The target is a bacterial PBP domain-containing protein.

Target sequence: MRRGGFSPKDNIAGGDTMQEKYRKRIFRKAALTTVMSMAALSFLFYLTSPAGAGEVVVIVNADNPVKALSIEEVKHYYENDILNWPNGKKIRLYDLRTQDPAREKFSEAVLEKEARKVAMEWAGKKIANTAKNPPKTVRSAPLMQARVAKDPNAIGYLLKSDVTSRKVRIVTTIE

Starting binder sequence: QFFDFEGEDEDDENQRMIRILYMLMFELDENNAENEDDDDDDDDAQSQKDAQRMIRILREIYRALMQ

Folding the sequences together gives this model.
């Protein structure tokens, strides 16, 4: 709706024109800033939409007393900074293959690296015989879940939509 | 990272050989990823033995390159 500055001020032509031109400039700048801000927020919201990538969850065995883990704690486990659960049992780490979308999202969100780079770093440590507790790779989300359901000391991850067993517990959600 | 048009020198050749070992280990991990579901413990045992043999071979080659 175009409004030549304001409705009731049909006033002195010279003064009105200058005041109206100044107010129109300010209004247009404010409107443009608002539109640009709304566009930026809409674009940011679209980029964070879950429609493009499913949620990844970190799971542990239901008999594991750990109820929740921060992303930082999961990172410490998968980087072998921490090798044992609080009860002293060795952590059994599982990975999906690098081509799995859940693996890519997990590696980027938790390890801040591409999945292939992480896998190549583990390969190097295994060749050099310096890997302390490398993850074991499984081929699929159903097998990931089955391995974690079977072992009280296991930890893994998969798409939330792939979780079907009550023998695992979600301890971290990666949006 | 697949190839380098700048050419290679002797130091790069050793590094390329080490990267090949890393790639072979990576492929071993991906190809030996567990794909059975339940009742084939004997097949798992044989597959693990074969994987361990390959790992030993790769480590020996690595040690030779690092001398």

All structures and binding effects described here are inferred by computation, not observed in experiments.

## Mutant 1

How does the starting binder respond to L21->V + F26->H + N31->S + R59->Q?

The calculation disfavors this mutant, so the parent sequence stays. In the binder's first helix, H26 keeps the target's T98, A119 and M120 but loses R116. In its second helix, the shorter Q59 loses the target's N129, which may outweigh V21's closer fit against target I127. S31 preserves a backbone hydrogen bond to target R139.

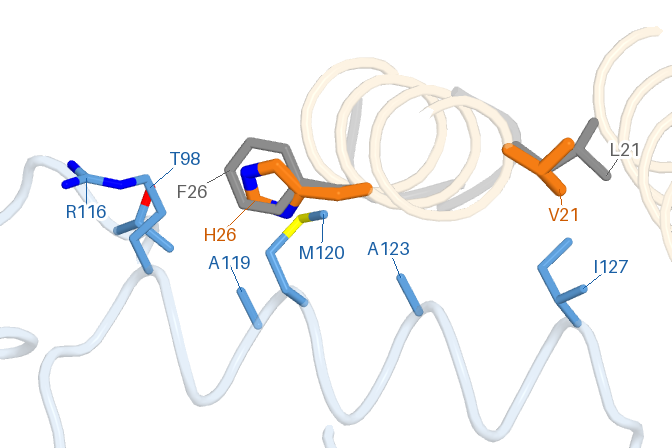
F26->H and L21->V near target T98, R116, M120 and I127, with old side chains gray, new ones orange and target residues blue. The close-ups each come from a single predicted structure, whose polar contacts are dashed; the text follows the consensus of the predictions, so the two can differ.

## Mutant 2

What comes of F2->Y + M23->E + M25->V + E34->I?

This combination is favored and becomes the parent sequence. In the binder's loop, I34 trades salt bridges with the target's K136 and R147 for packing against V138 and R147, keeping the backbone hydrogen bonds to T137 and R139. Nonpolar contact may suit this spot better than charge, though E23's new salt bridge to target R116 could also contribute. V25 keeps methionine's partners, and Y2 makes no lasting contact.

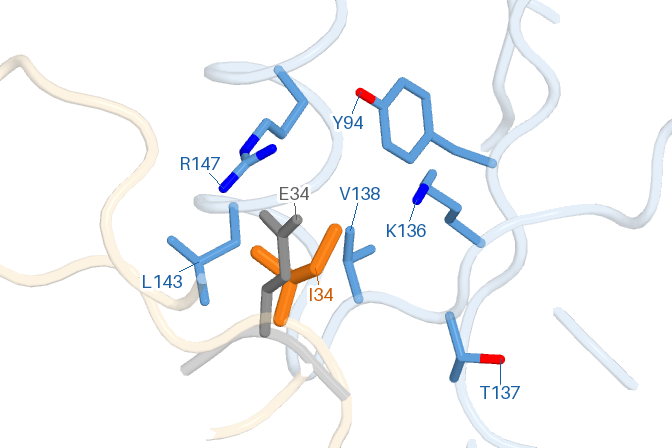
E34->I beside target Y94, K136, V138 and R147.

## Mutant 3

What is the effect of E36->T + D44->Y + M66->L?

The calculation favors it, and these mutations are carried forward. Where glutamate only grazed the target, T36 hydrogen-bonds through its backbone to R147. Nearby, binder D37 gains a backbone hydrogen bond to target K150 and D39 a salt bridge to R147, suggesting a better-seated loop. In the second helix, Y44 still only brushes R147 and L66 makes no stable contact.

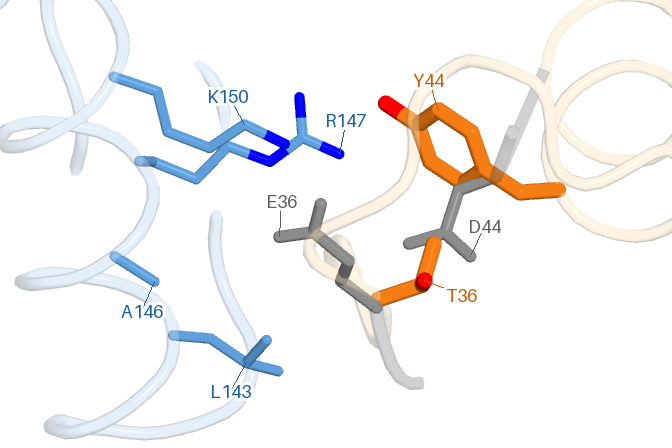
E36->T and D44->Y near target L143, R147 and K150.

## Mutant 4

How does D29->E + E30->D + I34->L + D37->W fare?

It is strongly disfavored. E29 retains the salt bridge to target K126, and D30 forms one with R97. However, L34 loses isoleucine's backbone bonds and its packing against target Y94, K136, V138 and R147, while W37 loses the bond to K150. Binder N35 and T36 also let go, making loop detachment a likely cause.

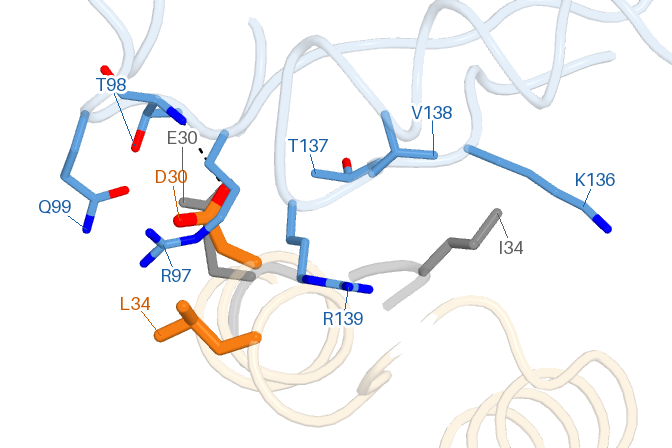
E30->D and I34->L near target R97, T98, V138 and R139.

## Mutant 5

What happens with F26->V + N31->E + N35->D + D39->E?

The calculation is essentially indifferent, and the parent sequence is retained. V26 loses the target's T98 but still covers R116, A119 and M120, so an aromatic ring seems dispensable here. E31 keeps the backbone bond to target R139, while D35 loosens from it. E39 keeps the R147 salt bridge but approaches the like-charged target D151. Binder D37 gains a salt bridge to K150, so gains and losses may cancel.

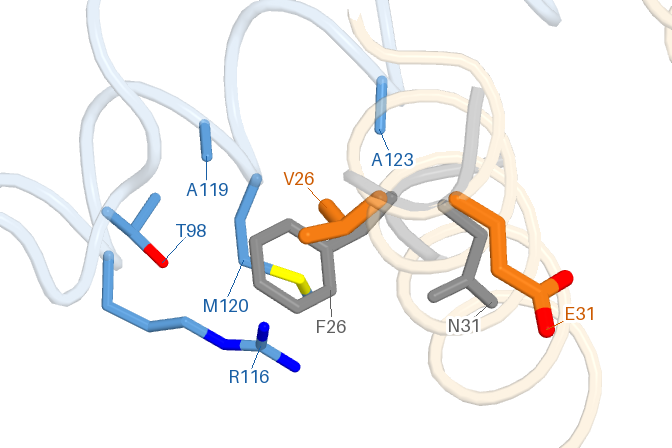
F26->V and N31->E, with target T98, R116, A119 and M120.

## Mutant 6

What does Y22->H + A33->L + I34->N + Y44->F do?

The mutant is disfavored. A33 had nestled among the target's R97, T137, V138 and R139, but neither the bulkier L33 nor the polar N34 holds any stable contact. F44 takes over target Y94, K136 and R147, apparently without making up for the displaced loop. H22 keeps tyrosine's contacts with target G124 and I127.

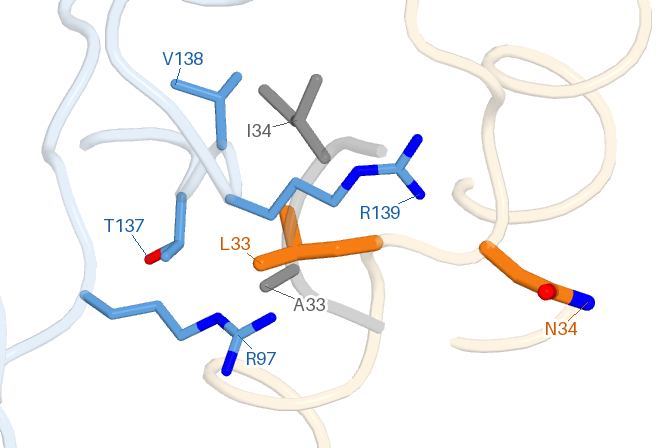
I34->N and A33->L near target R97, T137, V138 and R139, with the old binder laid onto the new pose.

## Mutant 7

How is F26->Y + D29->Q + D39->N + Y62->F judged?

The calculation disfavors it heavily. The binder shifts, with Y26 hydrogen-bonding to target T98 and Q29 to A119, A123, K126 and T137. Yet the neutral amides at 29 and 39 cannot form the former salt bridges to target K126 and R147, and F62 leaves I127 and A128. The new hydrogen bonds seem a poor exchange for those interactions.

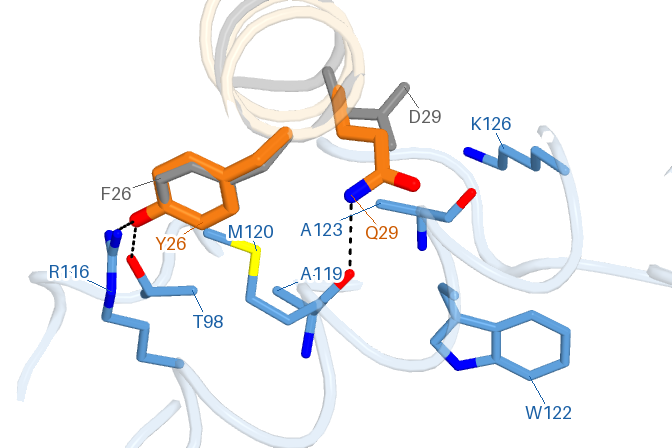
F26->Y and D29->Q beside target T98, A119, A123 and K126.

## Mutant 8

Where does F26->I + I34->L + D37->N + Y62->E lead?

This mutant is strongly disfavored. I26 keeps the same partners as the tolerated valine, which points suspicion elsewhere. L34 again loses isoleucine's site and backbone bonds, meeting target R97 instead, and N37 releases K150. E62 loses target A128 and puts a charge against nonpolar I127.

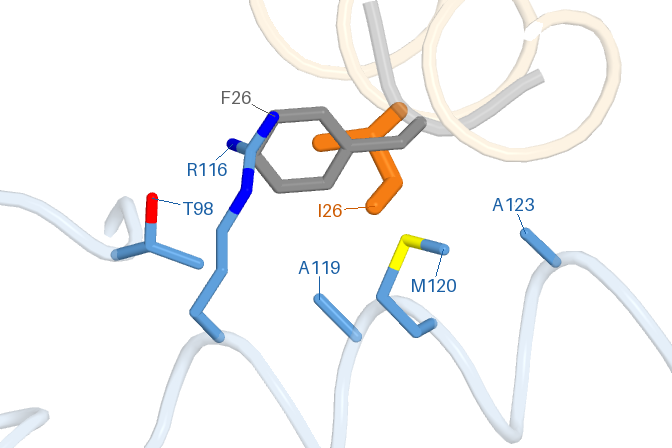
F26->I beside target T98, R116, A119 and M120.

## Mutant 9

What follows from Y22->T + E23->Q + N35->K + L58->K?

The calculation disfavors it by a wide margin. Binder Y22 and L58 both lay against the target's I127; T22 instead meets M120 and A123, and K58 meets N129. Q23 reduces the R116 salt bridge to a hydrogen bond, while K35 brings positive charge near target R139. Lost nonpolar cover and repulsion probably both count.

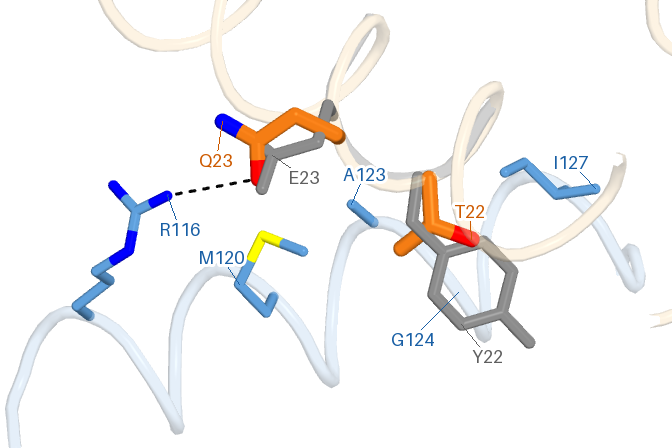
Y22->T and E23->Q near target R116, M120, G124 and I127.

## Mutant 10

How does E23->L + F26->N + I34->F compare with the parent sequence?

It is strongly disfavored. F34 reproduces isoleucine's packing and backbone bonds, so its contacts do not explain the drop. L23 forfeits the salt bridge to target R116, and the small, polar N26 retains only M120. A weaker grip by the first helix is the more plausible cause.

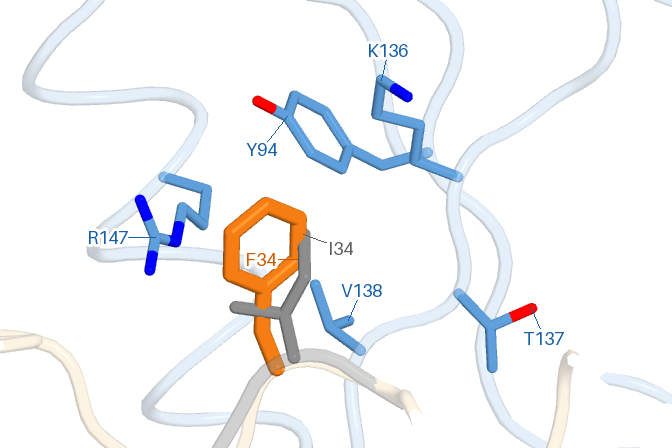
I34->F among target Y94, K136, V138 and R147.

## Mutant 11

What results from E30->K + D37->E + D38->E + R59->F?

The calculation strongly disfavors this mutant and cannot place it reliably on the target, so any explanation is tentative. K30 would put a positive charge near target R97, and F59 could not supply arginine's side-chain hydrogen bonding near the K126 backbone. E37 and E38 keep the loop's charge but lengthen its side chains.

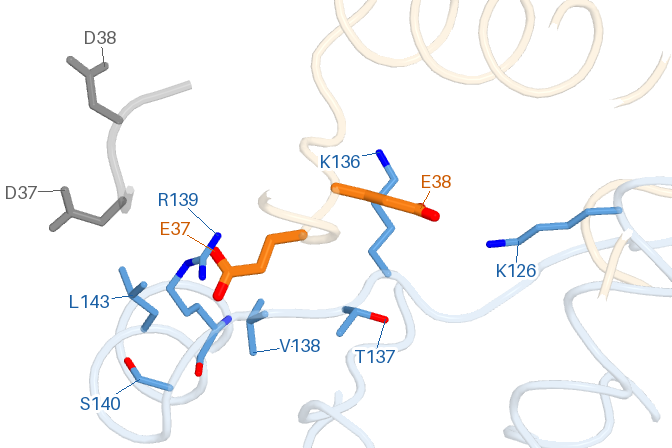
D37->E and D38->E, with the mutant laid onto the earlier design's pose and target K136, T137, V138 and R139 drawn.

## Mutant 12

What about Y22->H + V25->F + A33->G + D38->W?

This set is heavily disfavored, and the binder changes position. F25 keeps the target's A123, K126 and I127, but H22 loses I127 and W38 finds no lasting partner. G33 only skims target K136 and T137, while binder I34 loses Y94 and its backbone bond to T137. Glycine's flexibility may unsettle the loop, or the larger F25 may displace the helix.

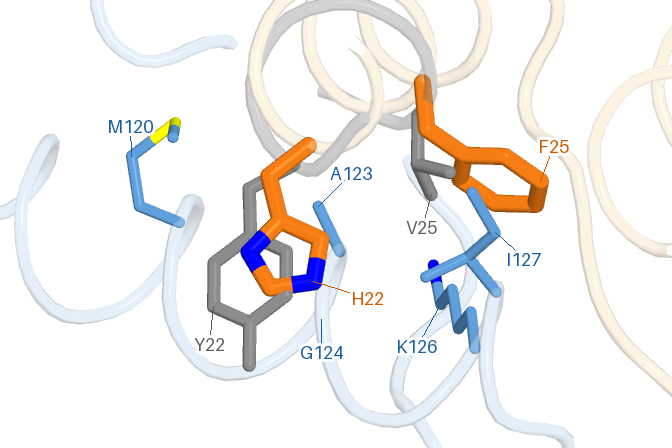
V25->F and Y22->H beside target A123, G124, K126 and I127.

## Mutant 13

How does the calculation treat V25->S + F26->V + A33->G?

It strongly disfavors the mutant. V26 makes the same contacts as when it was tolerated, so the other mutations are likelier causes. S25 loses target K126 and sets a hydroxyl against nonpolar A123 and I127. G33, lacking alanine's methyl group, again gives up its packing, and binder L21 leaves I127.

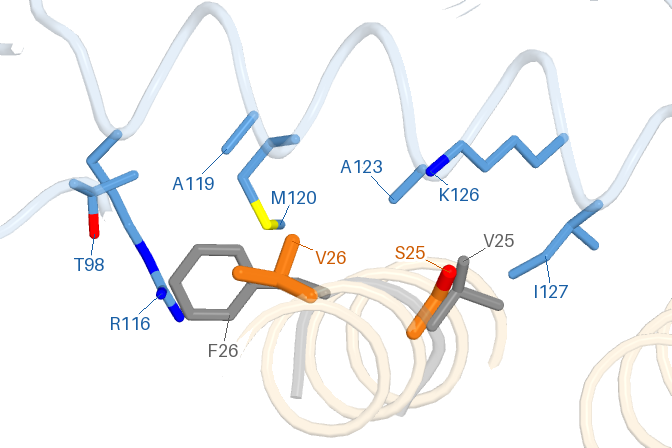
F26->V and V25->S near target M120, A123, K126 and I127.

## Mutant 14

What is the outcome of Y22->L + E23->K + E30->K?

The mutant is strongly disfavored. L22 only brushes the target's G124 and I127, where tyrosine lay firmly. K23 loses the R116 salt bridge, and K30 loses contact with R97 and T98. Both lysines replace acids near target arginines, so repulsion is a reasonable explanation.

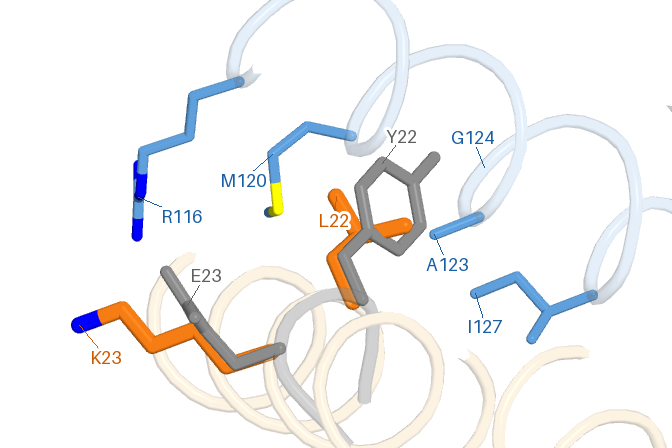
Y22->L and E23->K near target R116, M120, G124 and I127.

## Mutant 15

What changes with E13->P + Q15->T + M17->I + E30->D?

The calculation favors this mutant, and its mutations are kept. D30 exchanges hydrogen bonds to target T98 for a salt bridge to R97. P13, T15 and I17 make no lasting target contact, but binder Q1 now bonds through its backbone to target T130, and Y2 settles against E121 and G124. The mutations may reposition the binder's N-terminus, although A33 loses some packing. D30 also appeared in disfavored mutant 4, so it cannot be credited alone.

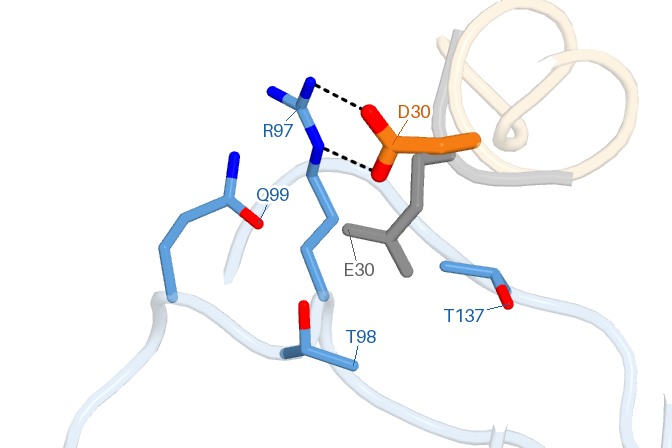
E30->D beside target R97, T98 and Q99.

## The resulting binder

Mutant 15 is the best design overall, combining the mutations of mutants 2, 3 and 15. The calculation strongly favors it over the start and predicts its interface with confidence.

Final binder sequence: QYFDFEGEDEDDPNTRIIRILYELVFELDDNNAINTDDDDDDDYAQSQKDAQRMIRILREIYRALLQ

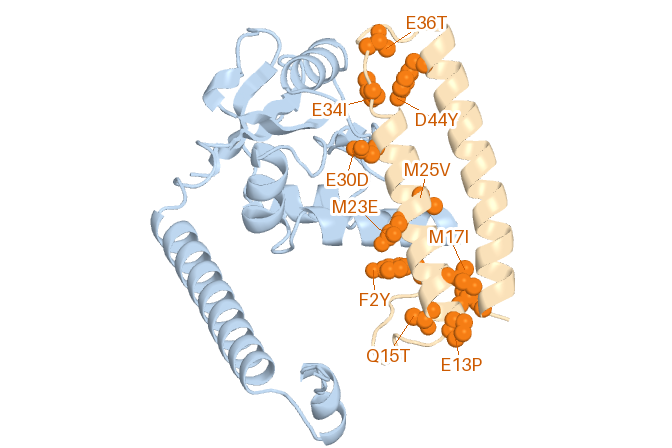
The final complex, with the target pale blue, the binder pale orange and side chains that differ from the start as orange spheres.

## What the target wants

Because mutations came in groups, single-position preferences remain inferences. The predictions favor nonpolar cover of the target helix around M120, A123 and I127, supplied by binder L21, Y22, V25, F26, L58 and Y62. Position 26 tolerates valine, while R59 adds hydrogen bonds to the target backbone.

In the loop, they favor a small alanine at 33 and isoleucine at 34, which lies against target Y94, V138 and R147 and pairs its backbone with T137 and R139. Backbone bonds from binder 31, 36 and 37 extend this hold.

Acids are favored opposite the target's positive residues: D29 at K126, D30 at R97 and D39 at R147. E23 near R116 is also retained, though its salt bridge is absent from the final model.

The predictions argue against lysine at binder 23, 30 or 35, polar replacements at 22, 25, 58 or 62, glycine or leucine at 33, and leucine or asparagine at 34.